Researcher: The starting design is a 94-residue minibinder against an SH3 domain-containing protein from Moraxella.

Target sequence: MRCTVLKKHQNIGIFKTIAAGTRLTNIKPCPSYEHWYSADVGGLQMFVYGGFLANDVLTVDYNPTELDVDCGDVVELLGIYGAWAWVRMSAPMHKDSVQAGEMGWLPCAILHSAV

Starting binder: SKEKLLEKARRMAEEGIEKYGYPESPIEELVATVSLAYAFIKDTARKEGIKIDEEAEKRIEKVLNKYLEKWSTNDFNLMKEIEELIEELKKIQN

Modelled complex:
Amino acid sequence: MRCTVLKKHQNIGIFKTIAAGTRLTNIKPCPSYEHWYSADVGGLQMFVYGGFLANDVLTVDYNPTELDVDCGDVVELLGIYGAWAWVRMSAPMHKDSVQAGEMGWLPCAILHSAV
Amino acid sequence: SKEKLLEKARRMAEEGIEKYGYPESPIEELVATVSLAYAFIKDTARKEGIKIDEEAEKRIEKVLNKYLEKWSTNDFNLMKEIEELIEELKKIQN
């Protein structure tokens, strides 16, 4: 589904994909977002959707990277996980936006669909 | 109806603010998430050749009411529920 970005979102870093079967440590509920947890992997802290975990182990390949976007960018909505959306950049409208084809997380609250 | 569903989402967020002292951002987040999910289900169904008739609308609303009721739990998988709903609707319309 095509969505328009309503406001700027800036990531805090770019992460590599973490393989299924990786054990996470220091898993704590995220107070701001239901179904989301903070966790440690390889000396880095990240956020992870609880539905991707079984017994503290990733059940899927997972990339915690959030996209750099701004108002008017067009993304393809691929999935909804709590209050967060997994998307693909389709039409970047700003030079600081990620390139078309890049995938990552955005808050549902900044996305608008015409459908 | 979509309007009743969004009103329910708003009331749930308002109860969270009043009862637990959450900031007003939970209202915007919950309403926006439900609205986006409603649009996403309809788009996914249309891409699968499903007509959004009255029966389809009722079933979509049922899934999203369950999503709201289970918002604070870790045992509801919206993406799986959408997949199951789409398969159900295919059987009904074909």

How does it sit?

Modeller: The structures and changes in binding described here are all computed, not measured. The binder's second helix lies across the target. Its Leu36 packs against target Leu77, Ile80, Cys108 and Leu111, and its Phe40 against target Met1 and the strand from Leu77 to Ile80. From the third helix, Trp71 reaches target Glu34, His35, Gly82 and Ala83. From the fourth, Met79 rests on target Gly79, Ile80 and Tyr81.

Researcher: What does Pro26→Ala do? That proline, early in the second helix, has no steady target contact.

Modeller: Predicted binding is stronger, and this candidate becomes the current lead. Alanine makes no steady contact either, but binder Tyr22 now meets target Glu34, and binder Glu28 meets target Ala109. Removing a rigid proline may let the helix settle differently.

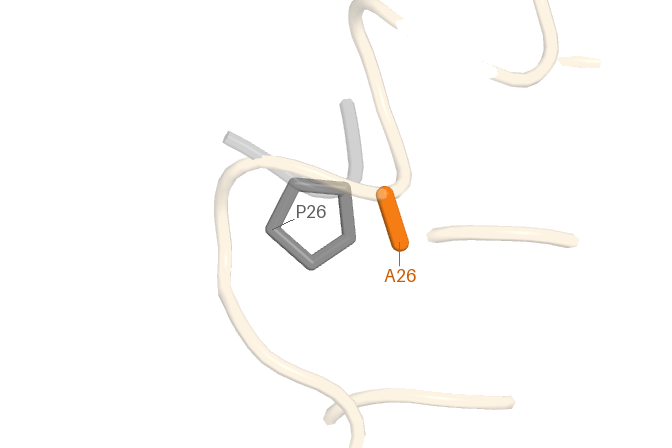
Pro26→Ala, with no target residue near enough to draw; close-ups show old side chains in gray, new ones in orange and target residues in blue. These views use one predicted model apiece and draw its polar contacts as dashes; the discussion ignores those that don't recur across predictions.

Researcher: And Phe40→Tyr, where the ring now lies against target Met1, Leu77 and Leu78?

Modeller: Predicted binding is essentially unchanged, so the current lead stays. Tyrosine keeps Met1 and Leu77 but loses Leu78. The added hydroxyl seems tolerated without contributing much.

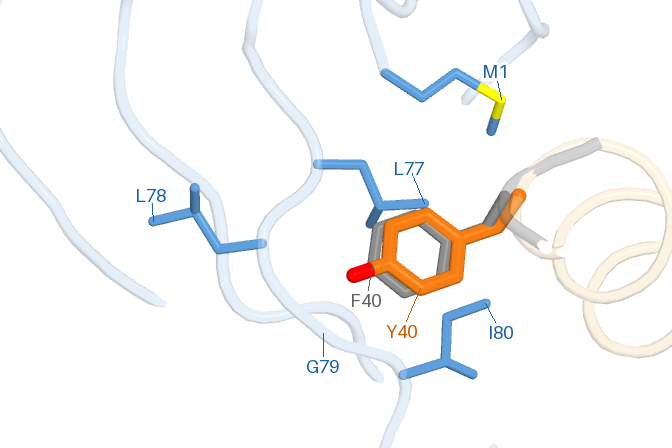
Phe40→Tyr beside target Met1 and Leu77 to Ile80.

Researcher: What about Tyr22→Phe/Ala39→Glu/Arg46→Glu? Tyr22 hydrogen-bonds to target Glu34, Ala39 touches target Met1, and Arg46 grazes target Val115.

Modeller: There is no clear predicted change, and none is kept. Phe22 still packs on Glu34 without the hydrogen bond, Glu39 adds target Ser113, and Glu46 has no steady partner. Small effects could be cancelling.

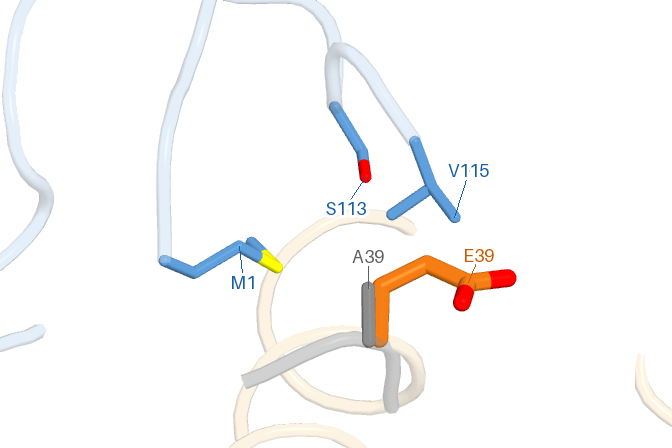
Ala39→Glu with target Met1, Ser113 and Val115.

Researcher: Take Ser25→Gln/Glu29→Asn/Phe40→Tyr. Ser25 has no steady contact, Glu29 leans on target Tyr33, and Phe40 sits as before.

Modeller: That gives a predicted gain, and all three enter the current lead. Gln25 has no steady partner, Asn29 packs on target Ala83, and binder Thr33 gains a hydrogen bond to the backbone of target Gly82. Tyr40 alone made little difference, which points toward the other mutations. Removing a negative charge near target Glu34 may help, though that isn't isolated.

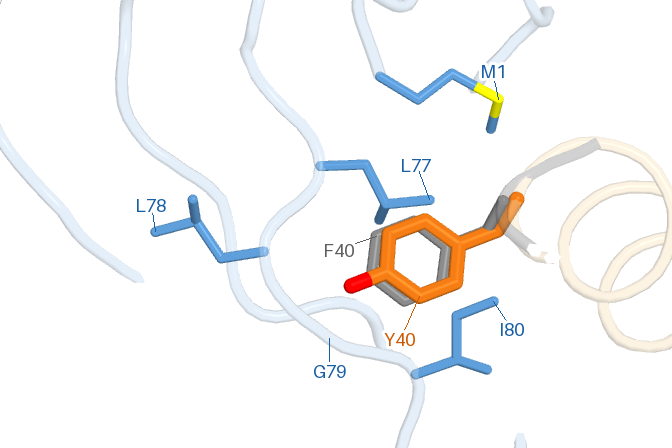
Phe40→Tyr, one of this candidate's mutations, with target Met1 and Leu77 to Ile80.

Researcher: How does Leu36→Asp/Lys47→Ala/Asn74→Met fare? Leu36 contacts target Cys108 and Leu111, Lys47 forms a salt bridge with target Glu76, and Asn74 hydrogen-bonds to target His35 and Tyr37.

Modeller: Predicted binding is far weaker, and the candidate is dropped. It has no reliable placement on the target, so there are no new contacts to read. Burying aspartate in a hydrophobic patch is a plausible cause, but the salt bridge and asparagine side chain go too.

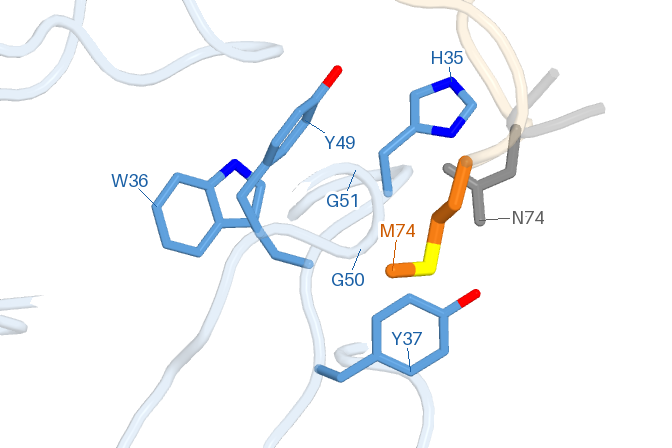
Asn74→Met laid onto the earlier design's pose, near target His35, Tyr37 and Tyr49.

Researcher: What if Leu36→Gly is the only mutation, at that same contact with target Cys108 and Leu111?

Modeller: The predicted loss is large, so leucine stays. Glycine only brushes target Met1 and Ile80, and new hydrogen bonds to the target backbone elsewhere don't compensate. Leucine probably fills a hydrophobic hollow that glycine leaves empty and aspartate suits poorly. Glycine may also loosen the helix.

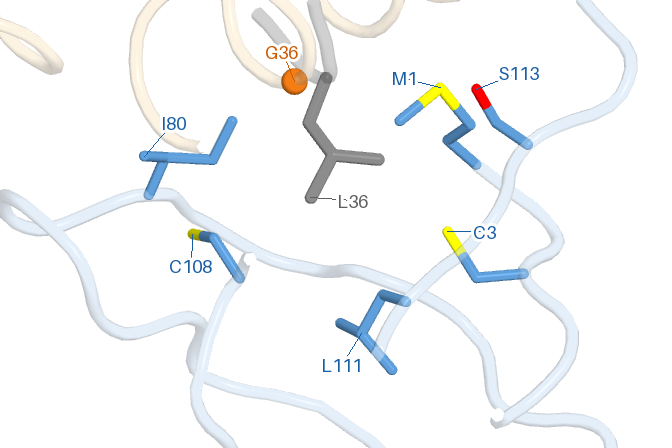
Leu36→Gly among target residues including Ile80, Cys108 and Leu111.

Researcher: Pro23 sits in the loop before the second helix, against target Ser32. What about Pro23→Gln?

Modeller: Predicted binding is improved, making this the current lead. Gln23 packs on target Pro31, while binder Gln25 meets target Ser32 and binder Asn29 hydrogen-bonds to its backbone. A more flexible binder loop with a longer side chain may fit this target loop better.

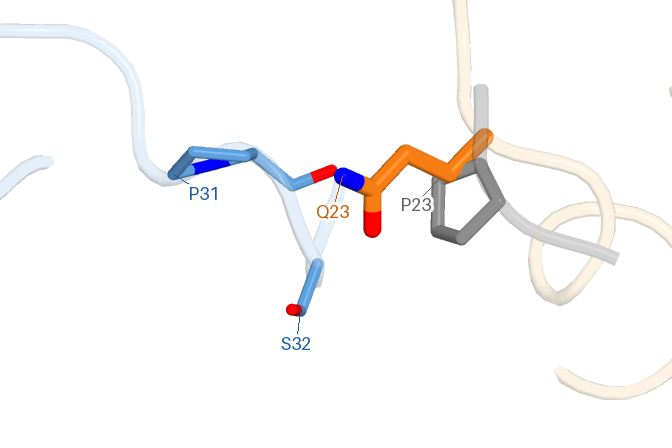
Pro23→Gln next to target Pro31 and Ser32.

Researcher: And Asn74→Gln? This loop asparagine now touches target His35 and hydrogen-bonds to target Tyr49.

Modeller: Predicted binding is reduced, and Asn74 remains. Glutamine keeps His35 but loses the bond to Tyr49. The extra methylene probably puts the amide out of position.

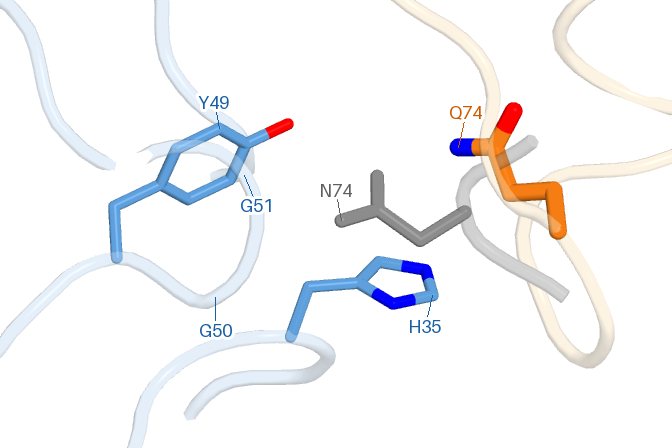
Asn74→Gln with target His35, Tyr49, Gly50 and Gly51.

Researcher: Asp43 lies against target Met1. What happens with Asp43→Trp?

Modeller: It brings a predicted loss and isn't kept. Tryptophan adds target Val115, but binder Leu36 loses target Met1, and binder Asn74 its bond to target Tyr49. The bulky ring may nudge the binder out of place.

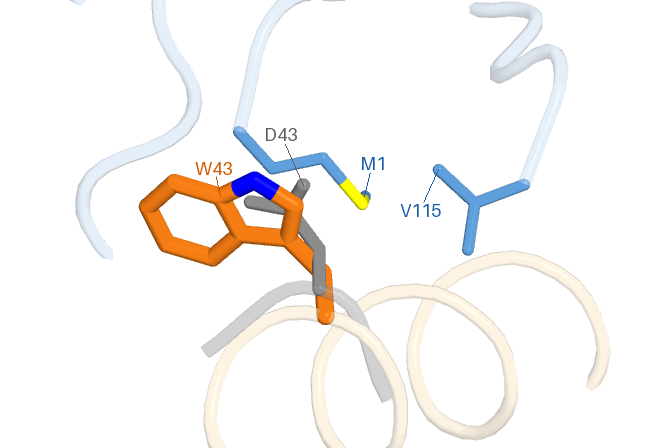
Asp43→Trp beside target Met1 and Val115.

Researcher: Consider Asn29→Phe/Thr73→Leu/Asn74→Tyr. Asn29 hydrogen-bonds to target Glu34 and the backbone of target Ser32, Thr73 skims target His35, and Asn74 still bonds to target Tyr49.

Modeller: Predicted binding is much weaker, so the current lead holds. Phe29 packs on target Tyr33, Ala83 and Ala109 but loses asparagine's hydrogen bonds. Leu73 bonds to His35 through backbone, and Tyr74 shifts to target Tyr37 and Gly50. Replacing small amides with rings may suit these loops poorly, though no single mutation can be blamed.

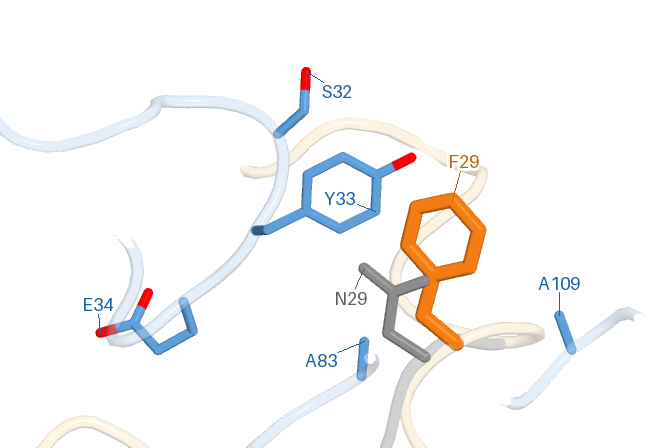
Asn29→Phe with target Ser32, Tyr33, Glu34, Ala83 and Ala109.

Researcher: How about Ala32→Ser/Thr33→Ile/Asn74→Gly? Ala32 rests on target Cys108 and Ala109, Thr33 bonds to the backbone of target Gly82, and Asn74 is at target His35 and Tyr49.

Modeller: This one has stronger predicted binding and becomes the current lead. The new serine keeps alanine's partners, Ile33 packs on target Gly82 and Ala83, and Gly74 hardly reaches His35. Binder Gln25 also gains a hydrogen bond to target Tyr33. Nonpolar packing at 33 may outweigh the lost bonds, or glycine may relax its loop; the effects aren't separable.

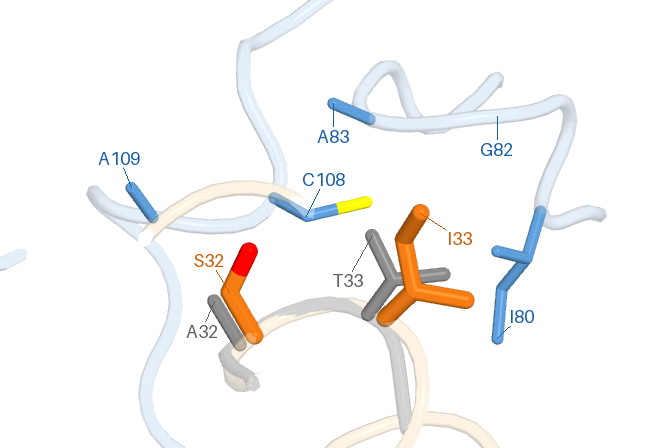
Thr33→Ile and Ala32→Ser with target Ile80, Gly82, Ala83, Cys108 and Ala109.

Researcher: What does Ala39→Phe do at its contact with target Met1?

Modeller: Predicted binding is about the same, so alanine stays. The ring also reaches target Ser113 and Val115. As with glutamate earlier, there seems to be room here but little reward for filling it.

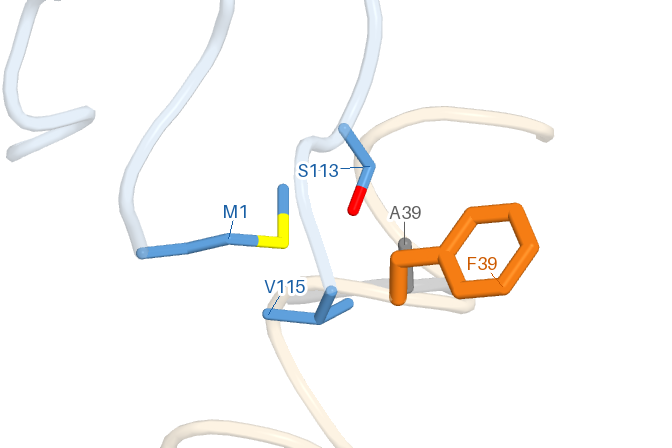
Ala39→Phe near target Met1, Ser113 and Val115.

Researcher: And the reversions Asn29→Glu/Ile33→Thr/Tyr40→Phe? Asn29 bonds to target Ser32 and Glu34, Ile33 covers target Gly82 and Ala83, and Tyr40 touches target Met1 and Leu77.

Modeller: Together they cause a large predicted loss and are discarded. Glu29 is barely in contact, Thr33 shifts to target Cys108, and binder Tyr22 and Gln23 lose contacts with the target loop. Phe40 actually touches more of the strand. Since phenylalanine and tyrosine were interchangeable earlier, positions 29 and 33 are likelier causes, perhaps through repulsion from target Glu34 and poorer packing.

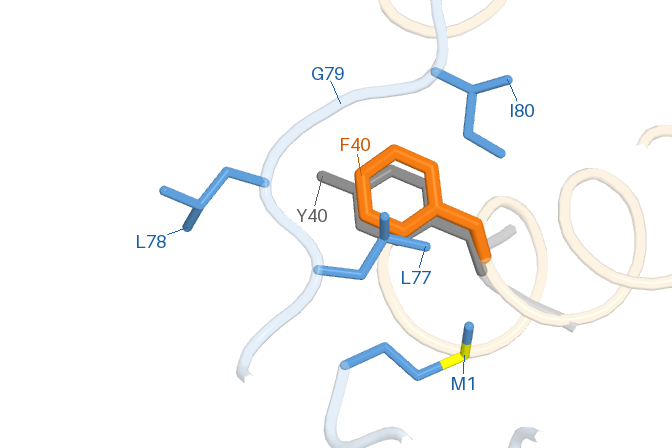
Tyr40→Phe against target Met1 and Leu77 to Ile80.

Researcher: What about Ile33→Val alone, over target Gly82 and Ala83?

Modeller: Predicted binding is effectively unchanged, and the current lead keeps isoleucine. Valine packs on target Ile80, Ala83 and Cys108. Either branched hydrophobic side chain appears to serve.

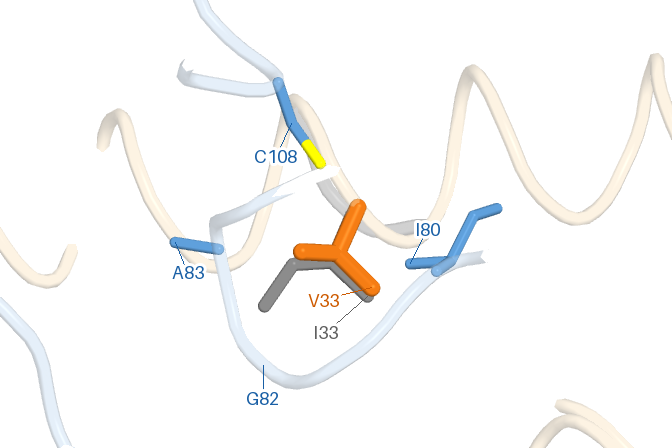
Ile33→Val with target Ile80, Gly82, Ala83 and Cys108.

Researcher: Ala26 now just grazes target Glu34. How does Ala26→His compare?

Modeller: Predicted binding is weaker, so Ala26 is retained. Histidine packs on target Ser32, but binder Gln23 loses target Pro31, and binder Gln25 loses its hydrogen bonds to target Ser32 and Tyr33. The ring probably crowds its neighbours away from the loop.

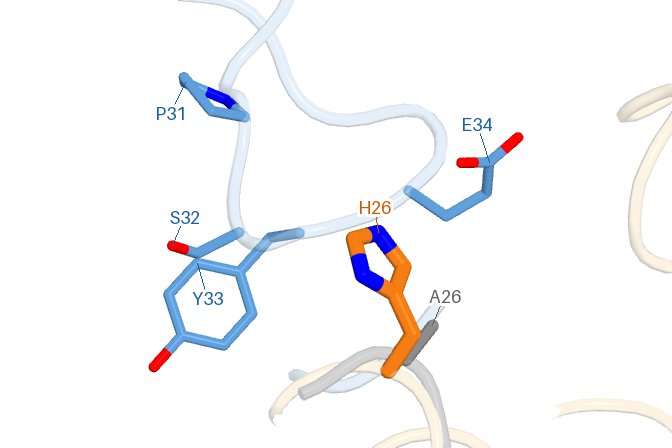
Ala26→His beside target Pro31, Ser32, Tyr33 and Glu34.

Researcher: And Tyr40→Leu, replacing the ring on target Met1 and Leu77?

Modeller: There is no appreciable predicted change, and tyrosine stays. Leucine keeps both partners and adds target Ile80, suggesting that hydrophobic bulk is enough here without an aromatic ring.

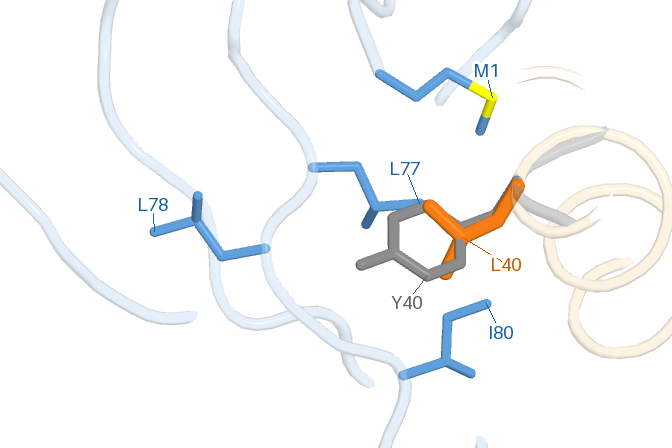
Tyr40→Leu with target Met1, Leu77, Leu78 and Ile80.

Researcher: What comes of Gln23→Ala/Asp43→Ile/Trp71→Asn? Gln23 touches target Pro31 and bonds to target Ser32, Asp43 meets target Met1, and Trp71 packs on target Glu34, with a backbone hydrogen bond to target His35.

Modeller: Predicted binding is sharply reduced, and none is carried forward. Ala23 scarcely reaches the loop, Ile43 adds target Val115, and Asn71 trades packing for hydrogen bonds to Glu34 and His35. Binder Gln25 loses its bonds too. Losing glutamine's reach and tryptophan's broad face could both matter, as could the change at 43.

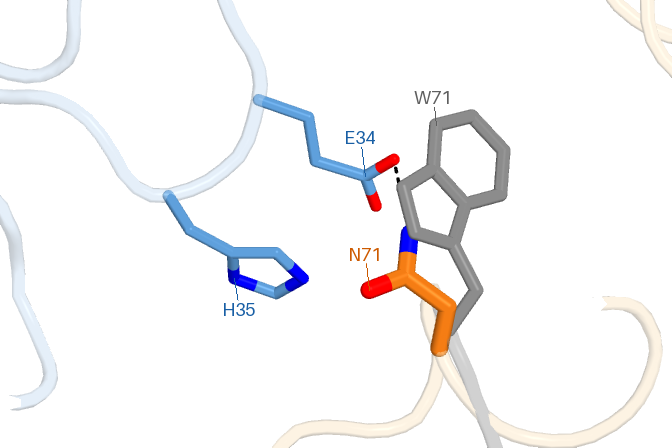
Trp71→Asn next to target Glu34 and His35.

Researcher: Which design is best overall, and what does this target want?

Modeller: It is the current lead, carrying Pro23→Gln/Ser25→Gln/Pro26→Ala/Glu29→Asn/Ala32→Ser/Thr33→Ile/Phe40→Tyr/Asn74→Gly. Its predicted binding is far stronger than the starting design's, and its interface is modelled with confidence.

Final binder: SKEKLLEKARRMAEEGIEKYGYQEQAIENLVSIVSLAYAYIKDTARKEGIKIDEEAEKRIEKVLNKYLEKWSTGDFNLMKEIEELIEELKKIQN

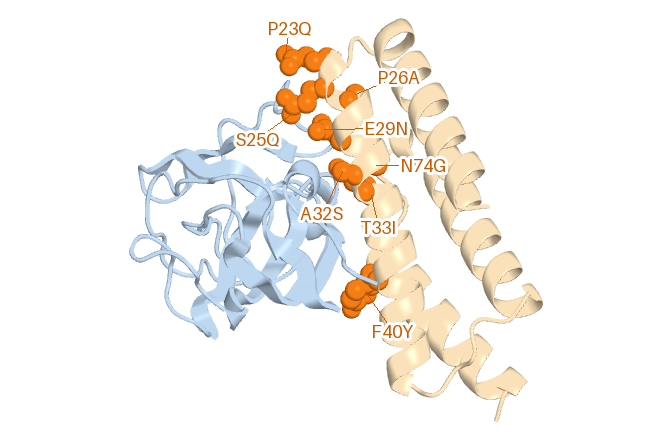
The whole final complex, with the target pale blue, the binder pale orange and side chains that differ from the start as orange spheres.

The predictions favor a hydrophobic face on the second helix. The clearest requirement is Leu36, against target Cys108 and Leu111. Isoleucine or valine suits position 33, near target Ala83, and tyrosine, phenylalanine or leucine suits position 40, on target Met1 and Leu77. Position 39 is permissive.

Along the target loop from Pro31 to Glu34, they favor neutral hydrogen-bonding side chains, Gln23, Gln25 and Asn29, with a small alanine at 26. Only positions 23 and 26 have support from single mutations. Binder Trp71 and Met79 remain in contact throughout the comparison of starting and final designs, though neither is tested alone.

They disfavor glycine at 36, histidine at 26, tryptophan at 43 and glutamine at 74. Aspartate at 36, phenylalanine or a return to glutamate at 29, and asparagine at 71 are suspect on evidence from combinations only. Extra reach toward target Ser113 and Val115 brings no predicted gain, so the fit of the central helix and polar loop contacts deserves priority over added bulk.